The surface this binder covered ran from a patch of strands and loops, with exposed aromatic and aliphatic side chains, across to helices rich in charged residues and on to the end of the chain. It belonged to a DUF1905 domain-containing protein from Bacteroidota.

Here is the target sequence: MTHHFKAKIYKIGINWAVDVPASIVQEMIPEKGYIRIKGQINGFEFIQTLVPVKNAPYRLFVNLIMMKGGKTALGETAAFTIAQNHTIVEQIYPMPAILDQELTKHQLHDQFNLLSASRRKDVFKYLSYLKTEETIKKNIDKLMVQLHNKDKNARIP

We started from a minibinder of 64 residues in three helices: MSEKEERELILADFMNDKLMDAAQKIDPELFQALMEIMEKYPDDAEKAYKEMSRVVDIAKEANQ

Folding the sequences together gives this model.
Amino acid sequence: MTHHFKAKIYKIGINWAVDVPASIVQEMIPEKGYIRIKGQINGFEFIQTLVPVKNAPYRLFVNLIMMKGGKTALGETAAFTIAQNHTIVEQIYPMPAILDQELTKHQLHDQFNLLSASRRKDVFKYLSYLKTEETIKKNIDKLMVQLHNKDKNARIP
Amino acid sequence: MSEKEERELILADFMNDKLMDAAQKIDPELFQALMEIMEKYPDDAEKAYKEMSRVVDIAKEANQ
């Protein structure tokens, strides 16, 4: 069942969020308090998980992609549609061809693969955010230095 | 927007991604640990991201 509400985007620490009306949450089935959802923010599709908050409404975190896609900002009221989502969906970021080429050139595939899955995902995701070949190459070079130095905590951003 | 402000927005986005991954996996202990790191470093996005990345590395998905 799809639910509709409007909510003001507020800041919680370094994150942004909205409160979800209790009347909507009551129509959903939590798993250890968490509720997986899919929805739209101002017509822009997203997948998120509602987080319980002690003595407060459930929180829907709003990330940068949602802000840009929904053409909204901190302090603004956005229109939401949400439904409970019973399917786990992983976002997959493929290895960019230029990164594959640079890892091959420098013989650093093995060192890169020693990074955790989470760190490798961050690398792929960050490179997908960059707009120019110059910026992409700059960041790949920063990563290559770290991998050459055998830094198990190598990262970009 | 300055390069510093843009970087802080990017780091906040990546930290939120780690929070949501923990929430999606229904891992309240990891979620709480990540929230505590962000609360500990509210004005230092670089340090918060570094520590959150370490905590995710240590979490039980480390055998990937």

Nobody made these binders or tested them at the bench, so every structure and outcome you will hear about is a prediction. Each variant was compared with the template, meaning the best design up to that point. Mutated residues are always the binder's, and the partners they touch are the target's.

We began with phenylalanine 14 to tyrosine and arginine 54 to aspartate. Phe14, in the first helix, lay against the target's Asp122, Lys125, Tyr126, Tyr129 and Pro157, while Arg54, in the third, only grazed Arg119. The pair was predicted to be tolerated, and the template stayed. Tyr14 hydrogen-bonded to the backbone of Asp122 and Ile156, and Asp54 formed a salt bridge with Arg119. Lost packing on Lys125 and Tyr129 may have offset those gains.

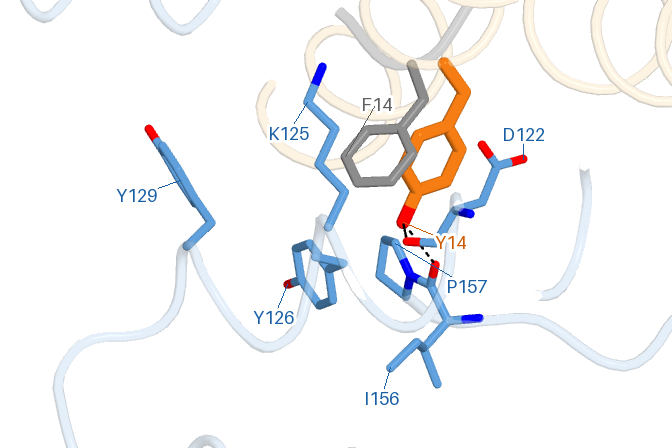
Phenylalanine 14 to tyrosine near Asp122, Tyr126 and Pro157, with the old side chain gray, the new one orange and target residues blue. Throughout, dashed lines are the polar contacts of just the one model drawn; the text counts only contacts that most of the models share.

Next came aspartate 13 to glycine and lysine 50 to arginine. Asp13 had a salt bridge to the target's Lys125 and hydrogen bonds to Tyr129 and the Leu64 backbone; Lys50 hardly reached Arg155. Predicted affinity was lower. Neither new residue held a steady contact. Losing the carboxylate that tied those separate parts of the target together seems the likelier cause, and glycine also tends to loosen a helix.

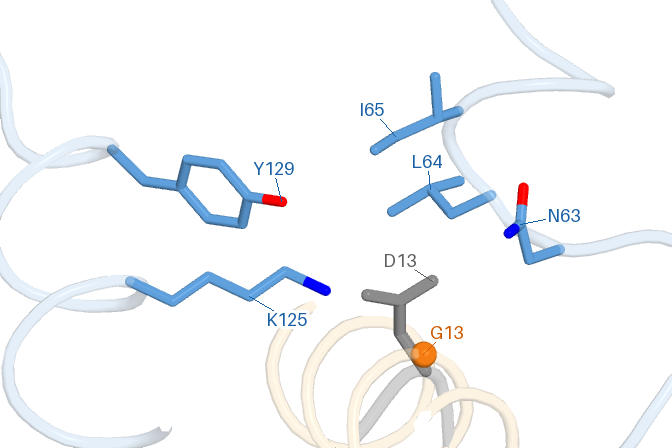
Aspartate 13 to glycine, with the target's Leu64, Lys125 and Tyr129.

Another variant combined lysine 25 to aspartate with aspartate 57 to leucine. Lys25 just brushed the target's Arg36, whereas Asp57, in the third helix, hydrogen-bonded to Ser116 and paired with Arg119. This was predicted to be severely damaging, and no reliable binding arrangement emerged. Leucine can make neither of those polar interactions, which is a plausible explanation, though Asp25 may have contributed.

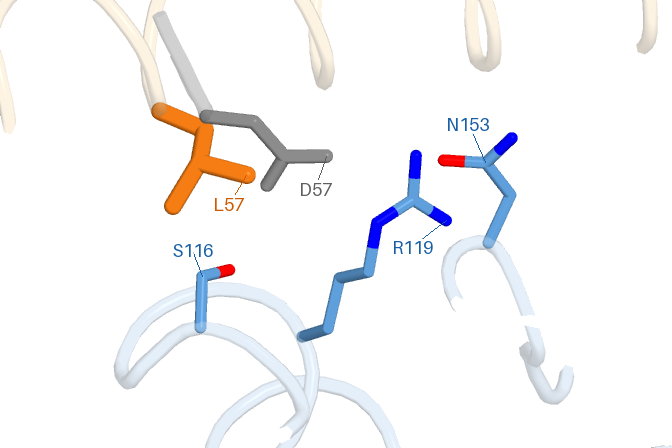
Aspartate 57 to leucine, laid onto the template's pose beside the target's Ser116 and Arg119.

In the first helix, we then had arginine 7 to valine and alanine 12 to glycine. Arg7 hydrogen-bonded to the backbone of the target's Pro157 but sat near the like charges of Lys142 and Arg155. Ala12 rested on Ile14. Predicted affinity was essentially unchanged. Val7 packed on Pro157, and Gly12 skimmed Ile14 and Asn15, so relief from repulsion perhaps balanced the lost contacts.

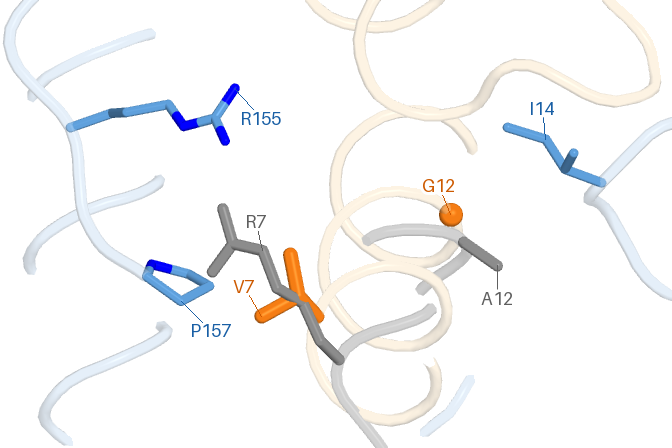
Arginine 7 to valine and alanine 12 to glycine, with the target's Ile14, Arg155 and Pro157.

Now take phenylalanine 14 to leucine with isoleucine 26 to glycine. Phe14 occupied its site beside the target's Tyr126 and Tyr129, and Ile26, in the loop after the first helix, touched Glu31, Lys32, Tyr34 and Arg36. These mutations were predicted to be tolerated, without displacing the template. Leu14 kept Asp122, Lys125 and Pro157 but left the tyrosines, and Gly26 made only glancing contact. Apparently neither large side chain was essential.

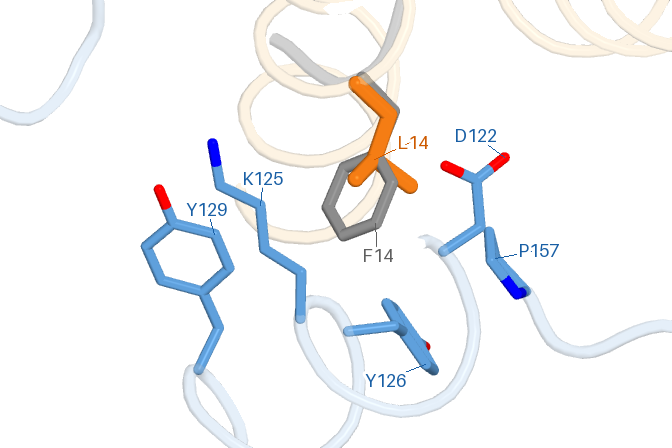
Phenylalanine 14 to leucine among the target's Asp122, Lys125, Tyr126, Tyr129 and Pro157.

Lysine 18 to histidine came with tyrosine 49 to lysine. Lys18 formed a salt bridge with the target's Asp122 and a hydrogen bond to Ser118. Tyr49, from the third helix, also bonded to Asp122 and leaned on Arg155 and Pro157. Predicted affinity was far lower, with no trustworthy model of the complex. Histidine is shorter than lysine and mostly uncharged, and Lys49 would bring positive charge close to Arg155; either could have upset this polar cluster.

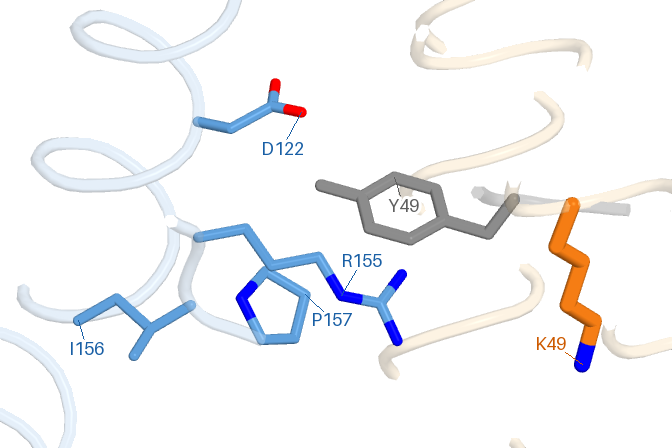
Tyrosine 49 to lysine, laid onto the template's pose near the target's Asp122, Arg155 and Pro157.

Toward the end of the first helix came leucine 19 to aspartate and alanine 23 to glycine. Leu19 lay on the target's Phe61, and Ala23 on Tyr34 and Thr49. The combination was predicted to be very damaging, and the binder could not be placed with confidence. A charge against an aromatic face is probably costly, and glycine removes the methyl group that alanine used for packing.

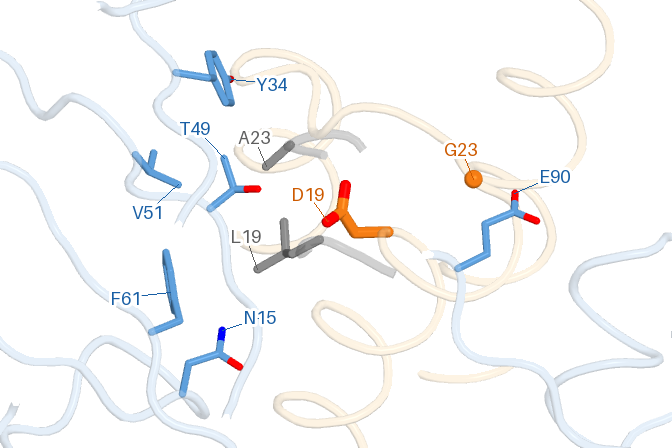
Leucine 19 to aspartate and alanine 23 to glycine, laid onto the template's pose by the target's Tyr34, Thr49 and Phe61.

The following variant carried aspartate 13 to alanine and leucine 19 to isoleucine, at the residues that met the target's Leu64, Lys125 and Tyr129, and its Phe61, respectively. Predicted affinity was much lower, and the binder's position was uncertain. Alanine suits a helix, so the missing carboxylate may be what this shared with the Gly13 variant. The greater loss here hints that isoleucine, branched close to the backbone, also fitted poorly.

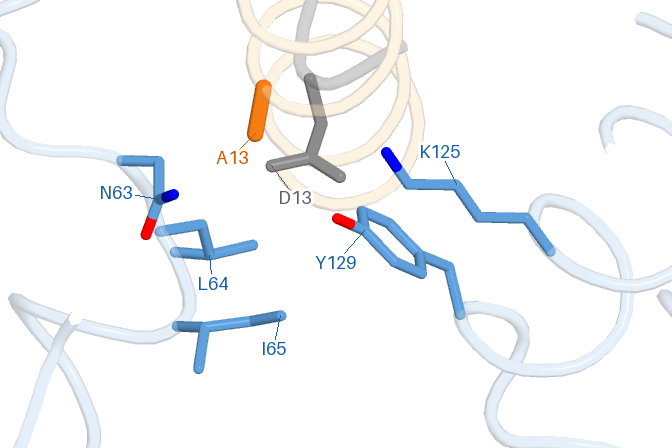
Aspartate 13 to alanine beside the target's Leu64, Lys125 and Tyr129.

Then came phenylalanine 14 to tryptophan and glutamine 24 to arginine. Phe14 sat between the target's helix and Pro157, while Gln24 touched Ile88 and hydrogen-bonded with Arg36 and the Val89 backbone. The variant was predicted to be tolerated, and again the template remained. Trp14 packed on Tyr126 and Pro157 and bonded to Asp122; Arg24 kept only the backbone hydrogen bond to Arg36. Position 14 seemed to accept quite different sizes.

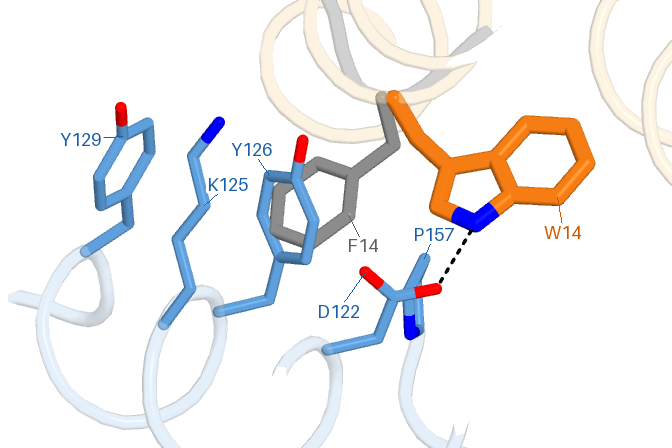
Phenylalanine 14 to tryptophan, with the target's Asp122, Tyr126 and Pro157.

Consider leucine 9 to tryptophan together with alanine 23 to asparagine. Leu9, early in the first helix, rested on the target's Trp16, and Ala23 on Tyr34 and Thr49. This pairing was predicted to be damaging. Trp9 lay on Leu64 instead, Asn23 lost Thr49, and the binder's Gln24 let go of Arg36 and Ile88. The larger residue at 23 may have nudged the helix away, though the tryptophan could share the blame.

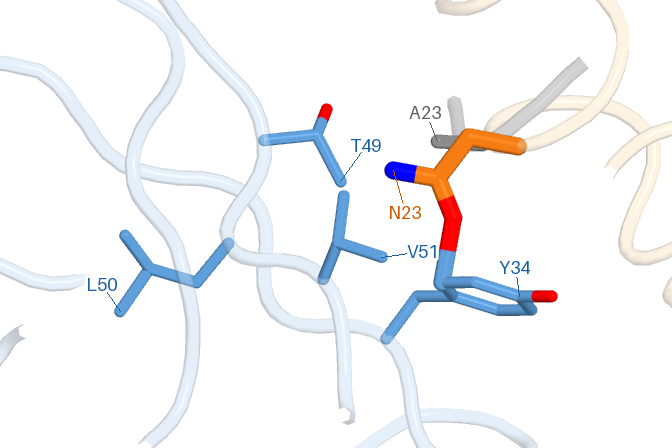
Alanine 23 to asparagine near the target's Tyr34 and Thr49.

Leucine 9 to methionine was paired with glutamine 64 to threonine. Leu9 touched the target's Trp16, and Gln64, at the binder's tail, had no lasting partner. Predicted affinity held level, so neither mutation was kept. Met9 still lay on Trp16 and Thr64 stayed free, suggesting that one flexible hydrophobic side chain could stand in for another here.

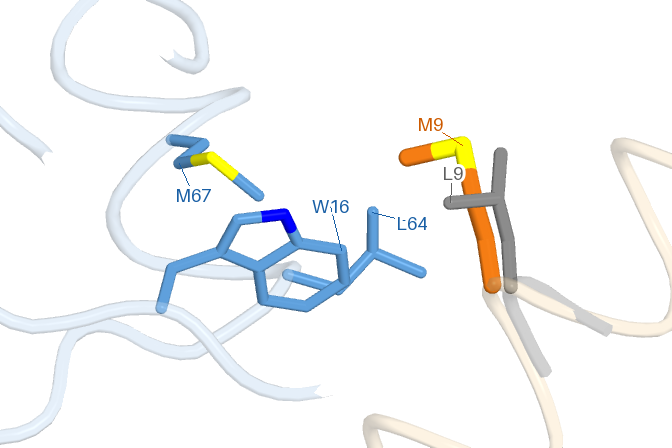
Leucine 9 to methionine beside the target's Trp16 and Leu64.

We moved to glutamine 24 to aspartate and methionine 38 to asparagine. Gln24 contacted the target's Arg36, Ile88 and Val89, and Met38, in the second helix, packed on Ile14. The pair was predicted to be advantageous and became the template. Asp24 kept the backbone bond to Arg36 and gained a hydrogen bond to Thr49. Asn38 lay on Gly13 and bonded to the backbone of Ile12 and Ile14. Short polar side chains appear to suit these exposed polar groups, but we cannot divide the credit.

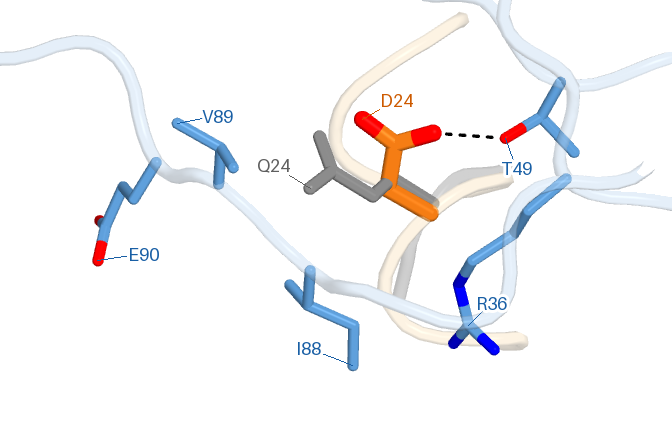
Glutamine 24 to aspartate, with the target's Arg36, Thr49, Ile88 and Val89.

Onto that template went leucine 9 to phenylalanine and methionine 20 to leucine. Leu9 met the target's Trp16, while Met20, in the first helix, spanned Gln48 and Phe61. Predicted affinity came out lower. Phe9 retained Trp16, but Leu20 reached only Gln48. Methionine's longer, unbranched chain may be needed to reach Phe61, although the mutations were not separated.

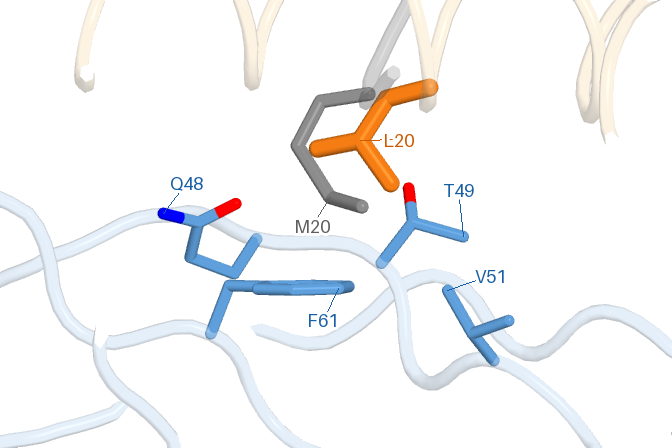
Methionine 20 to leucine near the target's Gln48 and Phe61.

Another pairing was leucine 9 to isoleucine and alanine 23 to glutamate, again at the contacts with the target's Trp16 and with Tyr34 and Thr49. It was predicted to be strongly damaging. Ile9 shifted to Leu64, and Glu23 touched alanine's partners, but the binder's Met20 lost Gln48 and its Ile26 lost Glu31 and Tyr34. I would infer that a long, charged side chain at 23 disturbed its neighbors.

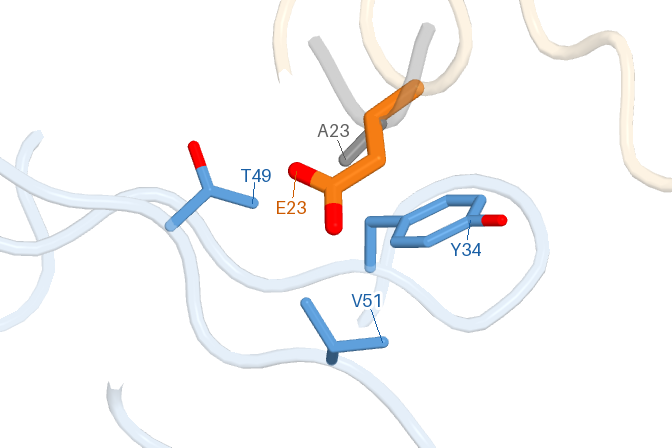
Alanine 23 to glutamate against the target's Tyr34, Thr49 and Val51.

Isoleucine 26 to glycine returned, now with lysine 60 to glutamate. Ile26 lay along the target's Glu31, Lys32, Tyr34 and Arg36; Lys60, in the third helix, had no consistent contact. Predicted affinity was higher, and both mutations entered the template. Gly26 gave up most of its packing, while Glu60 settled against Ser116 and Ala117 and hydrogen-bonded to the backbone of Ala117 and Ser118. A carboxylate suits the free backbone amides at the start of a helix, making Glu60 the likelier contributor, though it was never tried alone.

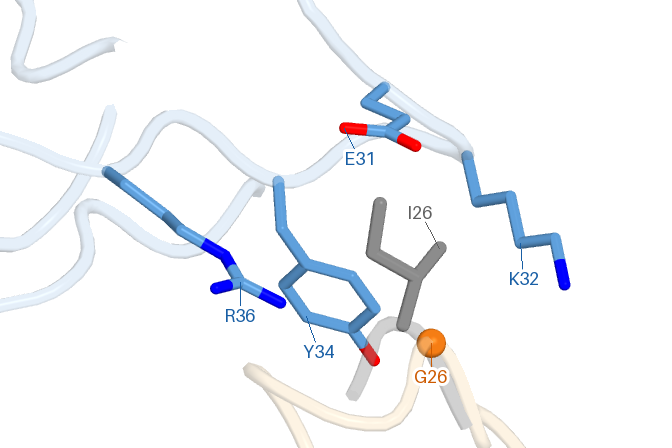
Isoleucine 26 to glycine beside the target's Glu31, Lys32, Tyr34 and Arg36.

Next were leucine 9 to methionine and alanine 23 to isoleucine. Leu9 by now touched the target's Trp16 and Leu64, and Ala23 still met Tyr34 and Thr49. The prediction was that these were damaging. Met9 kept only Leu64, and Ile23 had the same partners as alanine, so its contacts explain little. Since Met9 had been tolerated on an earlier template, suspicion falls on the added bulk at 23.

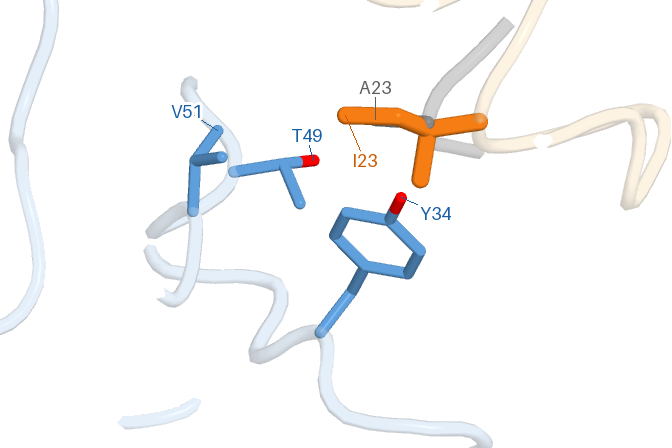
Alanine 23 to isoleucine, with the target's Tyr34, Thr49 and Val51.

Phenylalanine 14 to leucine also came back, alongside phenylalanine 31 to tyrosine. Phe14 lay on the target's Asp122, Lys125, Tyr126, Tyr129 and Pro157, and Phe31, in the second helix, now touched only Val51. This variant was predicted to be advantageous, and both mutations were kept. Tyr31 packed on Tyr34 as well as Val51. Leu14 again left the target's tyrosines, while the binder's Ile10 picked up Tyr129. Leu14 had brought no gain in its earlier pairing, so the wider contact of Tyr31 may have mattered more, but that was not isolated.

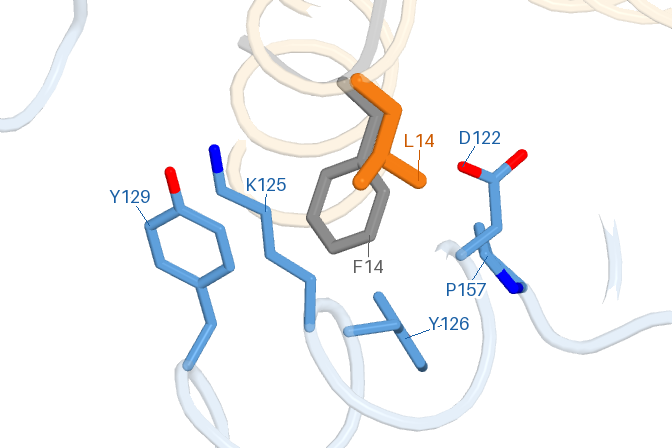
Phenylalanine 14 to leucine, with the target's Asp122, Lys125 and Pro157.

That gave the best design overall, carrying Leu14, Asp24, Gly26, Tyr31, Asn38 and Glu60, with a confidently modelled interface and a predicted affinity far higher than at the start.

Here is its sequence: MSEKEERELILADLMNDKLMDAADKGDPELYQALMEINEKYPDDAEKAYKEMSRVVDIAEEANQ

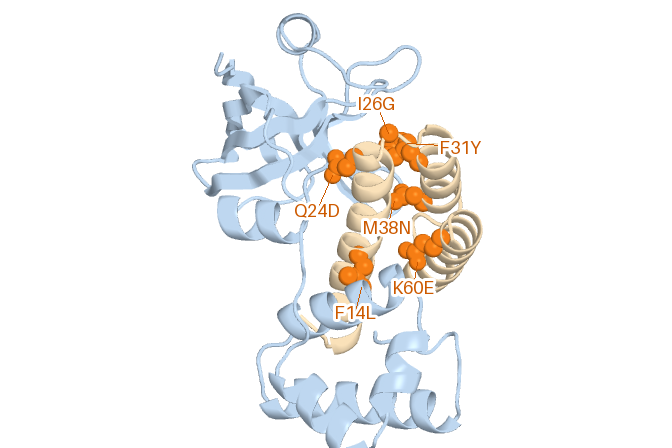
The final complex, with the target pale blue, the binder pale orange and side chains that differ from the start as orange spheres.

So what does this target want, bearing in mind that the mutations always came in pairs? Along its charged helices, the predictions favored a binder with Asp13 by the target's Tyr129 and Leu64 backbone, Lys18 and Tyr49 converging on Asp122, Asp57 against Arg119, and Glu60 at the backbone of Ala117 and Ser118. On the strand side, they favored the binder's Leu19 and Met20 near the target's Phe61, Tyr31 on Tyr34 and Val51, and short polar residues at 24 and 38, facing Arg36 and Thr49 and the Gly13 loop, respectively. Binder position 14 accepted leucine or an aromatic ring, position 9 leucine or methionine, and position 26 needed no side chain.

The predictions argued against removing the binder's carboxylates at 13 and 57, disturbing its partners for the target's Asp122, or altering its residues 19 and 20. They also favored leaving binder position 23 as alanine, since every variant with something smaller or larger there had lower predicted affinity.